Changes to a minibinder against a vacuolar ATPase F subunit

The target was the vacuolar H+-transporting two-sector ATPase F subunit from Gammaproteobacteria.

Target sequence: MSIPHYIGDADTAAALRLAGVQVYVPGEDEDAEALFQQRLAETDFLLLGTAFARRLPPQTLKAALQAGQPLVAVIPDVLGREDFIGESVRLRRELGWGSTT

Starting binder sequence: MKKKKKKKRIKIINELFQVKQIRDYLLKWIFKRAKEEKEDKEEILESVEIILSVIKLMVRSVVKDIEDSPIANEIADKAIDRFIDKIIEKLKKI

Predicted starting complex, target first:
């Protein structure tokens, strides 16, 4: 099993890098399909930002999502902008991990 | 009319099944880090919080793409709660 990879915007990439994900923020002039195929060959799980996914041929993306191996998922480009505090509080409360002192 | 509703429901079930596979991959990755890399629980918890945010966004996106109606948020919320419950259940075993 390999670490997850992510291709997409800088804000989402920064958050996912904190989670331990291998991230890549492509330039607008990079070949999106070539980058996608390169990253797909190097991980078992690849996350794509919505803006990046739109740069791929629809048939390529559809086939990858349906194949299920490697796992491919498209996530909205709002991860760094949405508030998920409620889920974090619930997680910390129910697990009881880590000292709060 | 009935055929349209059934087709949407089947599509949602199929797409959420793939989110379940993604959840299971991410949980295995977390377990590996907790057991093999000896990361402390606070480091793991921070990663899990970000991963839960990813899963929440994925579930909302899947449901909204298939069910474009006022009930989409309610369907997504219930599914998200189930994903979170399962994740917490498994993480308690670390």
């Amino acid at each position: 099993m390999s670490i997850p990879h992510y291709i997409g915007d800088a804000d989402t990439a920064a958050a996912l890098r904190l989670a331990g994900v291998q991230v890549y923020v492509p330039g607008e002039d990079e070949d999106a399909e070539a980058l996608f195929q390169q990253r797909l060959a190097e991980t078992d799980f690849l996350l794509l930002g919505t803006a990046f996914a739109r740069r791929l041929p629809p048939q390529t993306l559809k086939a990858a999502l349906q194949a299920g191996q490697p796992l491919v998922a498209v996530i909205p480009d709002v991860l760094g902008r949405e508030d998920f505090i409620g889920e974090s509080v619930r997680l910390r409360r129910e697990l009881g991990w880590g000292s709060t002192t | 009319m009935k055929k349209k509703k059934k087709k949407k429901r089947i599509k949602i079930i199929n797409e959420l099944f793939q989110v379940k596979q993604i959840r299971d991959y991410l949980l295995k990755w977390i377990f590996k880090r907790a057991k093999e890399e000896k990361e402390d629980k606070e480091e793991i918890l921070e990663s899990v919080e970000i991963i839960l945010s990813v899963i929440k966004l994925m579930v909302r996106s899947v449901v909204k793409d298939i069910e474009d109606s006022p009930i989409a948020n309610e369907i997504a919320d219930k599914a998200i709660d189930r994903f979170i419950d399962k994740i917490i259940e498994k993480l308690k075993k670390i």

All structures and binding changes described here were predicted by computer, and none was measured in an experiment.

1. E49D and S53I together were predicted to be harmful. In the starting binder's second helix, Glu49 had hydrogen-bonded to target Ser88 and formed a salt bridge with Arg92, while Ser53 lay against target Phe84. The variant could not be placed reliably on the target. A shorter acid might fall short of its partners, and isoleucine might crowd Phe84, but neither change was tested alone.

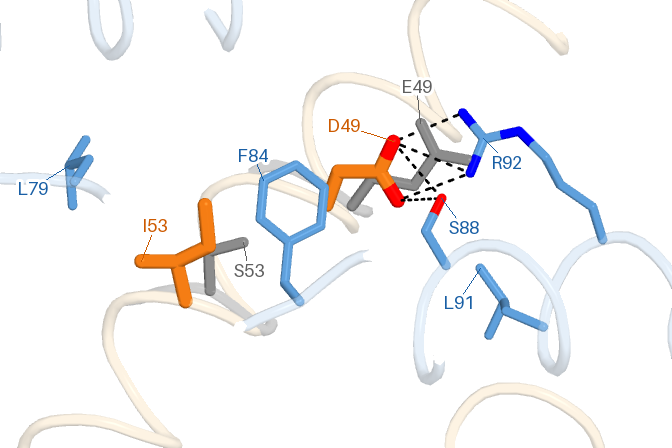
E49D and S53I near target Phe84, Ser88 and Arg92, with old side chains in gray, new ones in orange and target residues in blue. Dashes in these pictures mark polar contacts in a single prediction; the discussion ignores those that don't recur across predictions.

2. The next round combined Y25F, E49Q and D81R, with a harmful predicted result. In the binder's first helix, Phe25 kept the tyrosine's packing but lacked the hydroxyl to bond with the target's Ser2 backbone. Gln49 still bonded to target Ser88 but gave up the Arg92 salt bridge. In the third helix, Arg81 replaced an acid paired with target Arg90 and only grazed that residue. Any of these polar losses could have mattered.

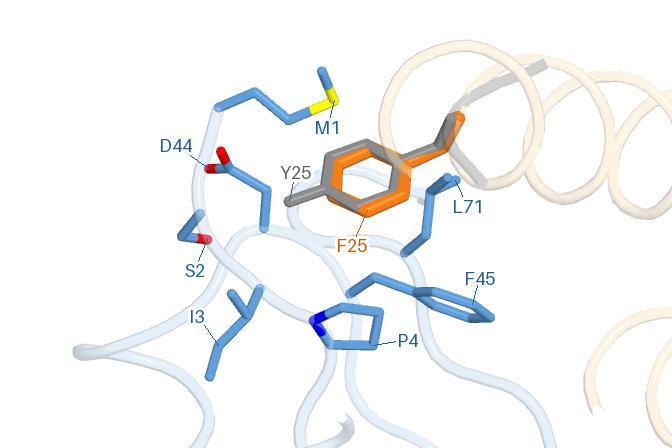
Y25F beside target Met1, Ser2, Asp44, Phe45 and Leu71.

3. L91F was predicted to be harmless, though it brought no gain. Like the leucine it replaced, Phe91 in the binder's third helix rested against target Leu95 and Trp97, suggesting that this greasy patch had room for a ring. The starting design remained the current lead.

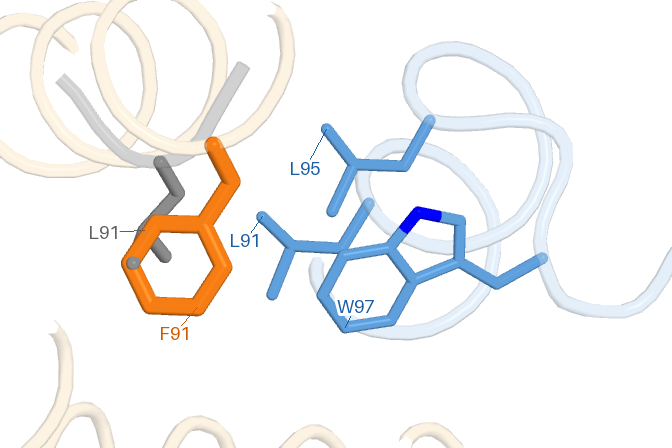
L91F with target Leu91, Leu95 and Trp97.

4. Pairing L57G with S61N also appeared harmless in the prediction, and the current lead stayed. Binder Leu57, in the second helix, had covered target Pro76, Val78, Leu79 and Phe84, whereas glycine only brushed Pro76. Asn61 made fuller contact with that proline than serine had. Either the leucine contributed little or new contacts made up for it.

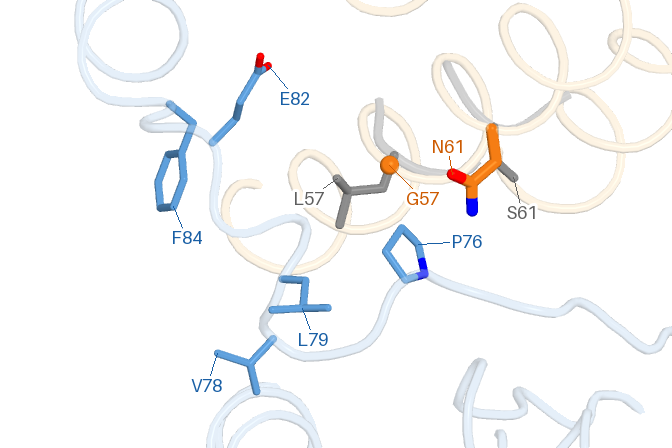
L57G and S61N near target Pro76, Val78, Leu79 and Phe84.

5. L91Y was predicted to be harmful. Binder Tyr91 still met target Leu95 and Trp97, so the contacts offered no clear explanation. Since phenylalanine had been tolerated, the added hydroxyl was the likely difficulty, perhaps because a polar group is costly to bury among nonpolar side chains.

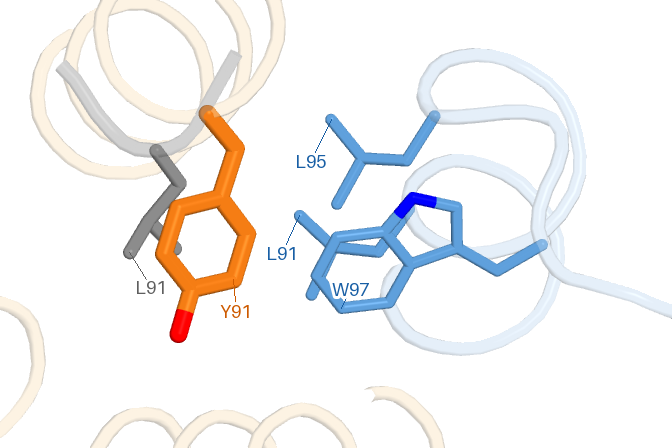
L91Y with target Leu91, Leu95 and Trp97.

6. For L57T, the predicted effect was harmless, and the change was not kept. The smaller threonine on the binder retained target Pro76 and Leu79 but no longer reached Val78 or Phe84. Together with round 4, this suggested that the target's loop did not need a large hydrophobic residue here.

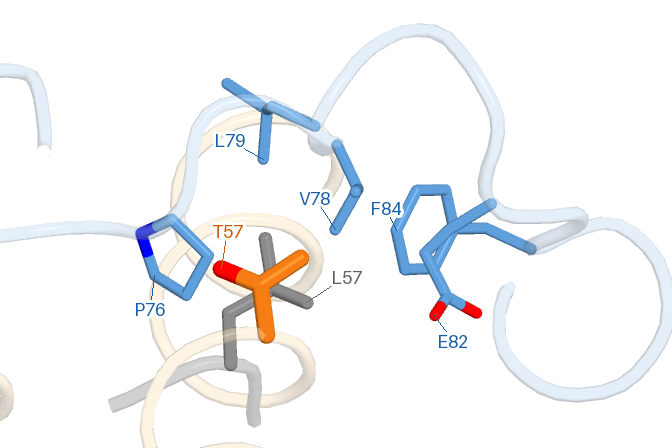
L57T near target Pro76, Val78, Leu79 and Phe84.

7. W29L, D85Q and I88F were jointly predicted to be very harmful, and the model found no dependable binding arrangement. Binder Trp29, in the first helix, had spread across target Ile3, Pro4, Gly20 and Val21. In the third helix, Asp85 had paired with target Arg90, and Ile88 had met target Leu91 and Glu94. The round shrank a broad ring, removed a charge and added bulk all at once, so the cause could not be singled out.

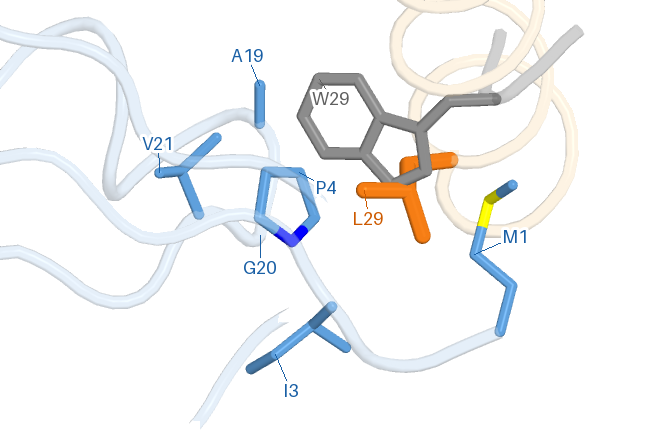
W29L near target Ile3, Pro4, Gly20 and Val21.

8. L26F was predicted to be helpful, and the variant became the current lead. Both residues lay against Phe45 on a target strand, but a ring on the binder's first helix plausibly fitted that aromatic neighbor more fully. Elsewhere, binder Lys32 gained contact with target Met1 and binder Arg60 formed a salt bridge with target Glu82, while binder Lys56 left target Phe84.

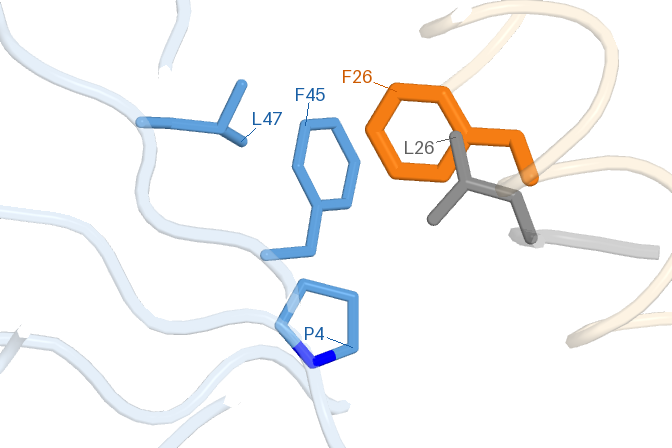
L26F with target Pro4, Phe45 and Leu47.

9. Q21K together with the reversal F26L proved harmful in the prediction. Binder Lys21, like the glutamine, made only glancing contact with target Leu71. Leu26 still met target Phe45, but the Lys32 and Arg60 contacts gained in round 8 disappeared. Losing the ring was the likelier cause, although the lysine's share was unknown.

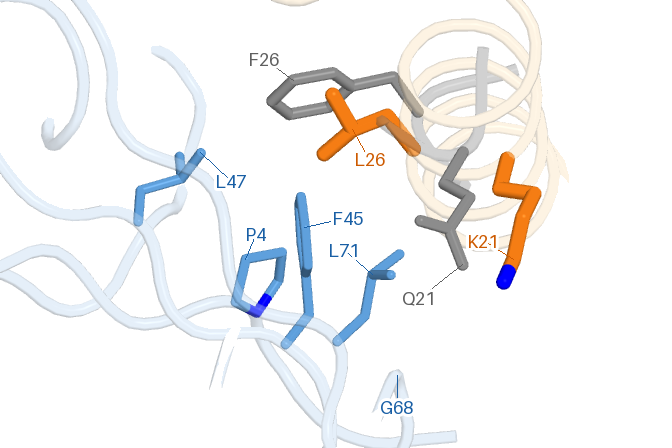
F26L and Q21K near target Phe45, Leu47 and Leu71.

10. The combination of I22M and L52A was predicted to be helpful and was carried forward. In the binder's first helix, Met22 kept the isoleucine's contact with target Phe45 but not with Ala73. Position 52, in the second helix, was marginal to the interface before and after. Binder Tyr25 gained target Pro4, while binder Glu49 lost its salt bridge to target Arg92. Flexible methionine may have let the first helix settle better, but the contacts did not clearly account for the gain.

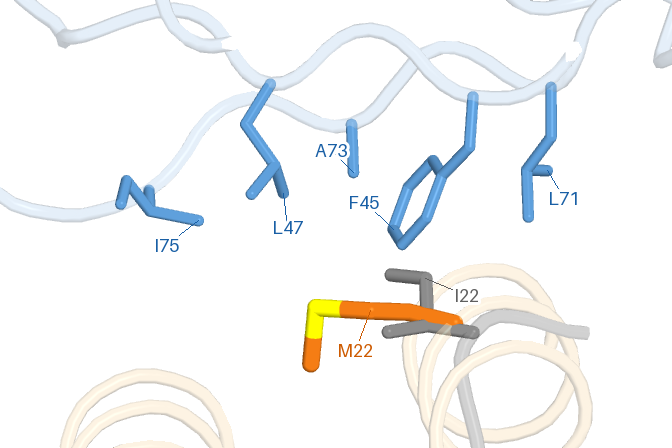
I22M among target Phe45, Leu47, Leu71 and Ala73.

11. K56G, L57R and I84H came together, and their predicted effect was helpful, giving a new current lead. Binder Lys56 had by now paired with target Asp83, a link that glycine gave up. Arg57 lay against target Val78 and Asp83, where the leucine had met Pro76, Leu79 and Gly80; a long, positive side chain may suit this partly acidic loop. Binder His84 kept target Leu91 but left Glu87 and Arg90. An unfavorable approach between binder Asp81 and target Glu87 vanished, binder Gln18 bonded to the target's Val72 backbone, and binder Met22 reached target Leu47. The benefit could be assigned only to the whole set.

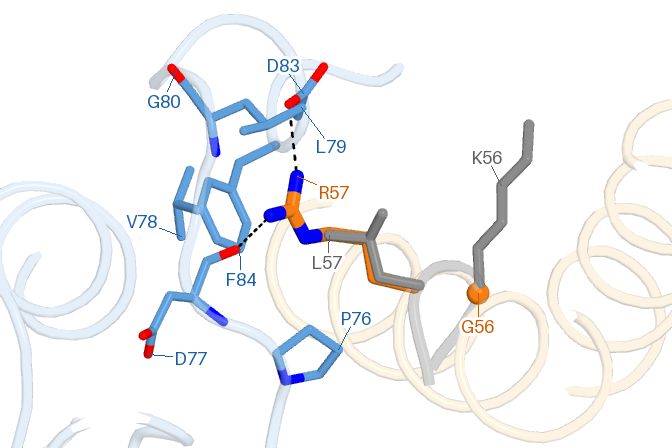
L57R and K56G near target Pro76, Val78, Asp83 and Phe84.

12. Q21R was predicted to be harmless and was not adopted. Binder Arg21 kept the contact that glutamine now made with target Leu71 and added a hydrogen bond to the Gly68 backbone. Meanwhile, binder Ser53 lost its bond to the target's Asp83 backbone. An extra hydrogen bond thus did not guarantee a predicted gain.

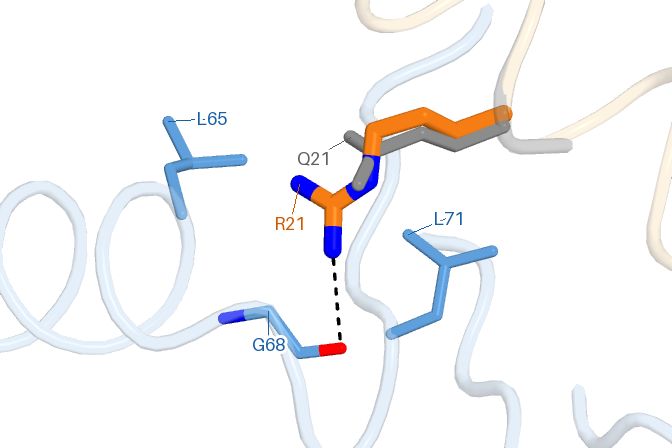
Q21R with target Leu65, Gly68 and Leu71.

13. N14F, in the binder's first helix, registered as harmless in the prediction. Neither asparagine nor phenylalanine made lasting contact with the target, so the ring apparently had nothing to bury itself against. The current lead was unchanged.

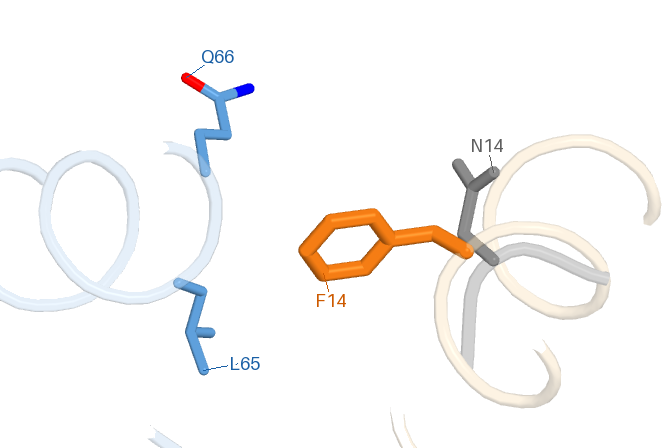
N14F with target Leu65 and Gln66.

14. F26L, this time alone, was predicted to be very harmful. Binder Leu26 still touched target Phe45 and even added Pro4, but along the same helix Gln18 lost target Ala73, Met22 lost Leu47 and Lys32 lost Met1. The return of the salt bridge between binder Glu49 and target Arg92 did not compensate. In line with rounds 8 and 9, the ring seemed to help seat the whole first helix.

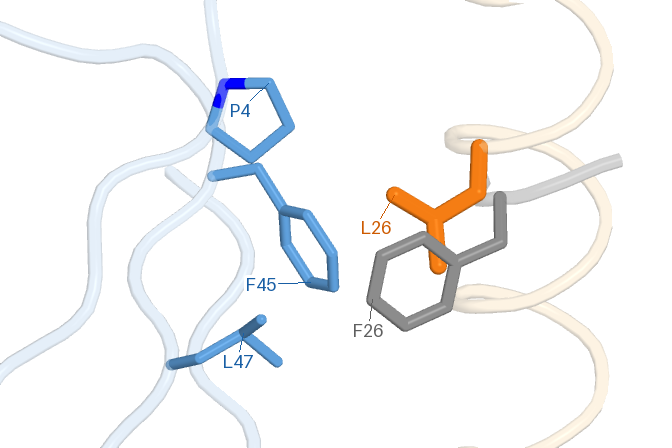
F26L with target Pro4, Phe45 and Leu47.

15. The prediction for W29Y was very harmful. Binder Tyr29 kept target Ile3, Pro4 and Gly20 and formed a hydrogen bond to the Gly20 backbone, but it no longer covered Met1 or Val21. Binder Ile44 also lost target Trp97. Tryptophan's broad, largely nonpolar surface apparently offered more than a smaller ring with a new hydrogen bond.

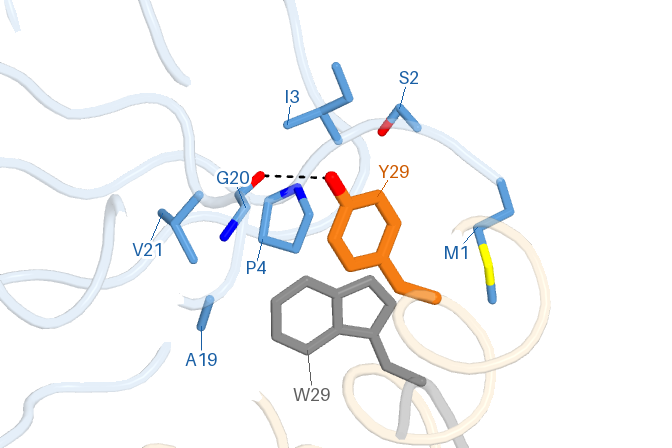
W29Y among target Met1, Ile3, Pro4, Gly20 and Val21.

16. I44Y was predicted to be very harmful. Ile44, in the binder's second helix, had rested against target Trp97, whereas the tyrosine held no consistent contact with the target. Distant contacts went too, including the bond from binder Gln18 to the target's Val72 backbone. The bulkier, more polar side chain may have disturbed how the two proteins sat together.

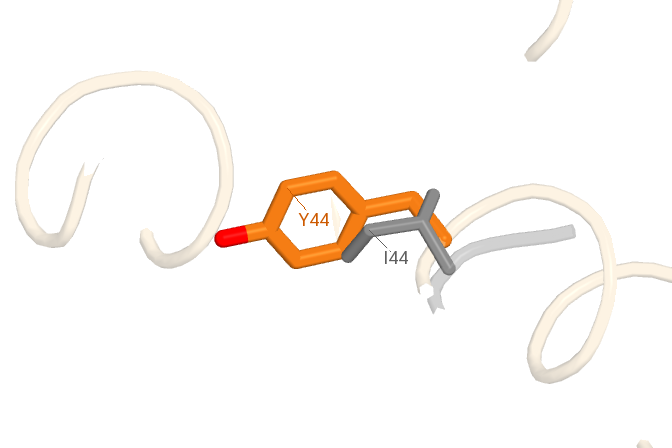
I44Y with the old binder laid onto the new pose and no target residue near enough to draw.

17. With R57K, the predicted outcome was harmless, and arginine stayed in the current lead. Binder Lys57 kept target Val78 and touched Leu79 in place of Asp83. Arginine's particular contact with that acid therefore seemed dispensable, in keeping with the earlier tolerance at this position.

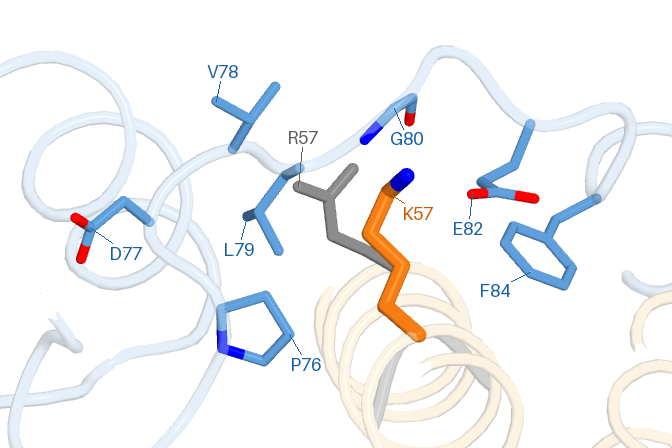
R57K near target Pro76, Val78 and Leu79.

18. Y25F and M58L were predicted to be harmful as a pair. Binder Phe25 lost the hydrogen bond to the target's Ser2 backbone, as in round 2, along with the Leu71 contact. In the second helix, Leu58 met target Pro76 instead of the Ile75 that methionine had reached. Binder Trp29 also lost target Ile3. The repeated result suggested a role for the tyrosine's hydroxyl, but Y25F was never tried alone.

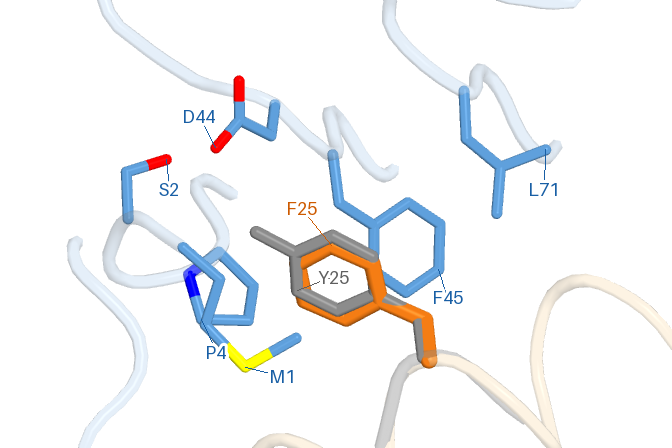
Y25F beside target Met1, Ser2, Pro4, Phe45 and Leu71.

The best design overall came from round 11 and carried I22M, L26F, L52A, K56G, L57R and I84H. It was predicted to bind far better than the starting design, and its interface was modelled with confidence.

Final binder sequence: MKKKKKKKRIKIINELFQVKQMRDYFLKWIFKRAKEEKEDKEEILESVEIIASVIGRMVRSVVKDIEDSPIANEIADKAIDRFHDKIIEKLKKI

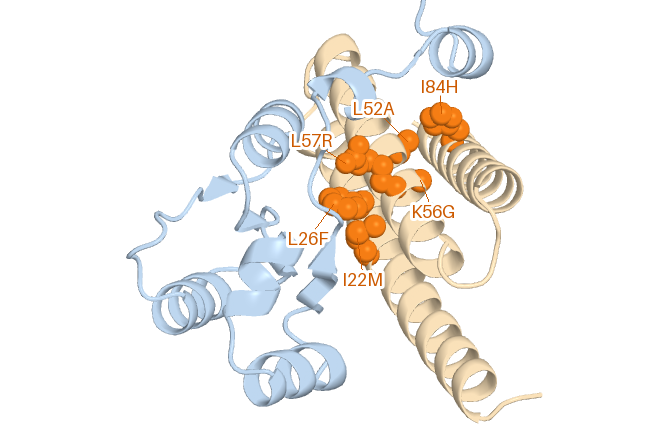
The final complex, with the target in pale blue, the binder in pale orange and side chains that differ from the start as orange spheres.

Against this target, the predictions favored large aromatic side chains on the binder's first helix: Phe26 against target Phe45, and Trp29 across the target's N-terminus, Gly20 and Val21. Leucine at 26 and tyrosine at 29 were each costly on their own. Less direct evidence supported Tyr25, with its bond to the target's Ser2 backbone, and Met22 beside target Phe45 and Leu47.

Near target Leu95 and Trp97, the predictions favored nonpolar side chains, with isoleucine at binder position 44 and leucine or phenylalanine at 91; tyrosine was best avoided at both. The best design also kept binder Ile50 against the target helix spanning Ala15 to Ala19, and salt bridges from binder Glu42 and Asp85 to target Arg92 and Arg90, though none of these was tested separately. Binder position 57 accepted varied side chains, and neither a ring at 14 nor arginine at 21 added anything. Overall, the predictions favored preserving well-fitted aromatic and hydrophobic packing over adding isolated hydrogen bonds.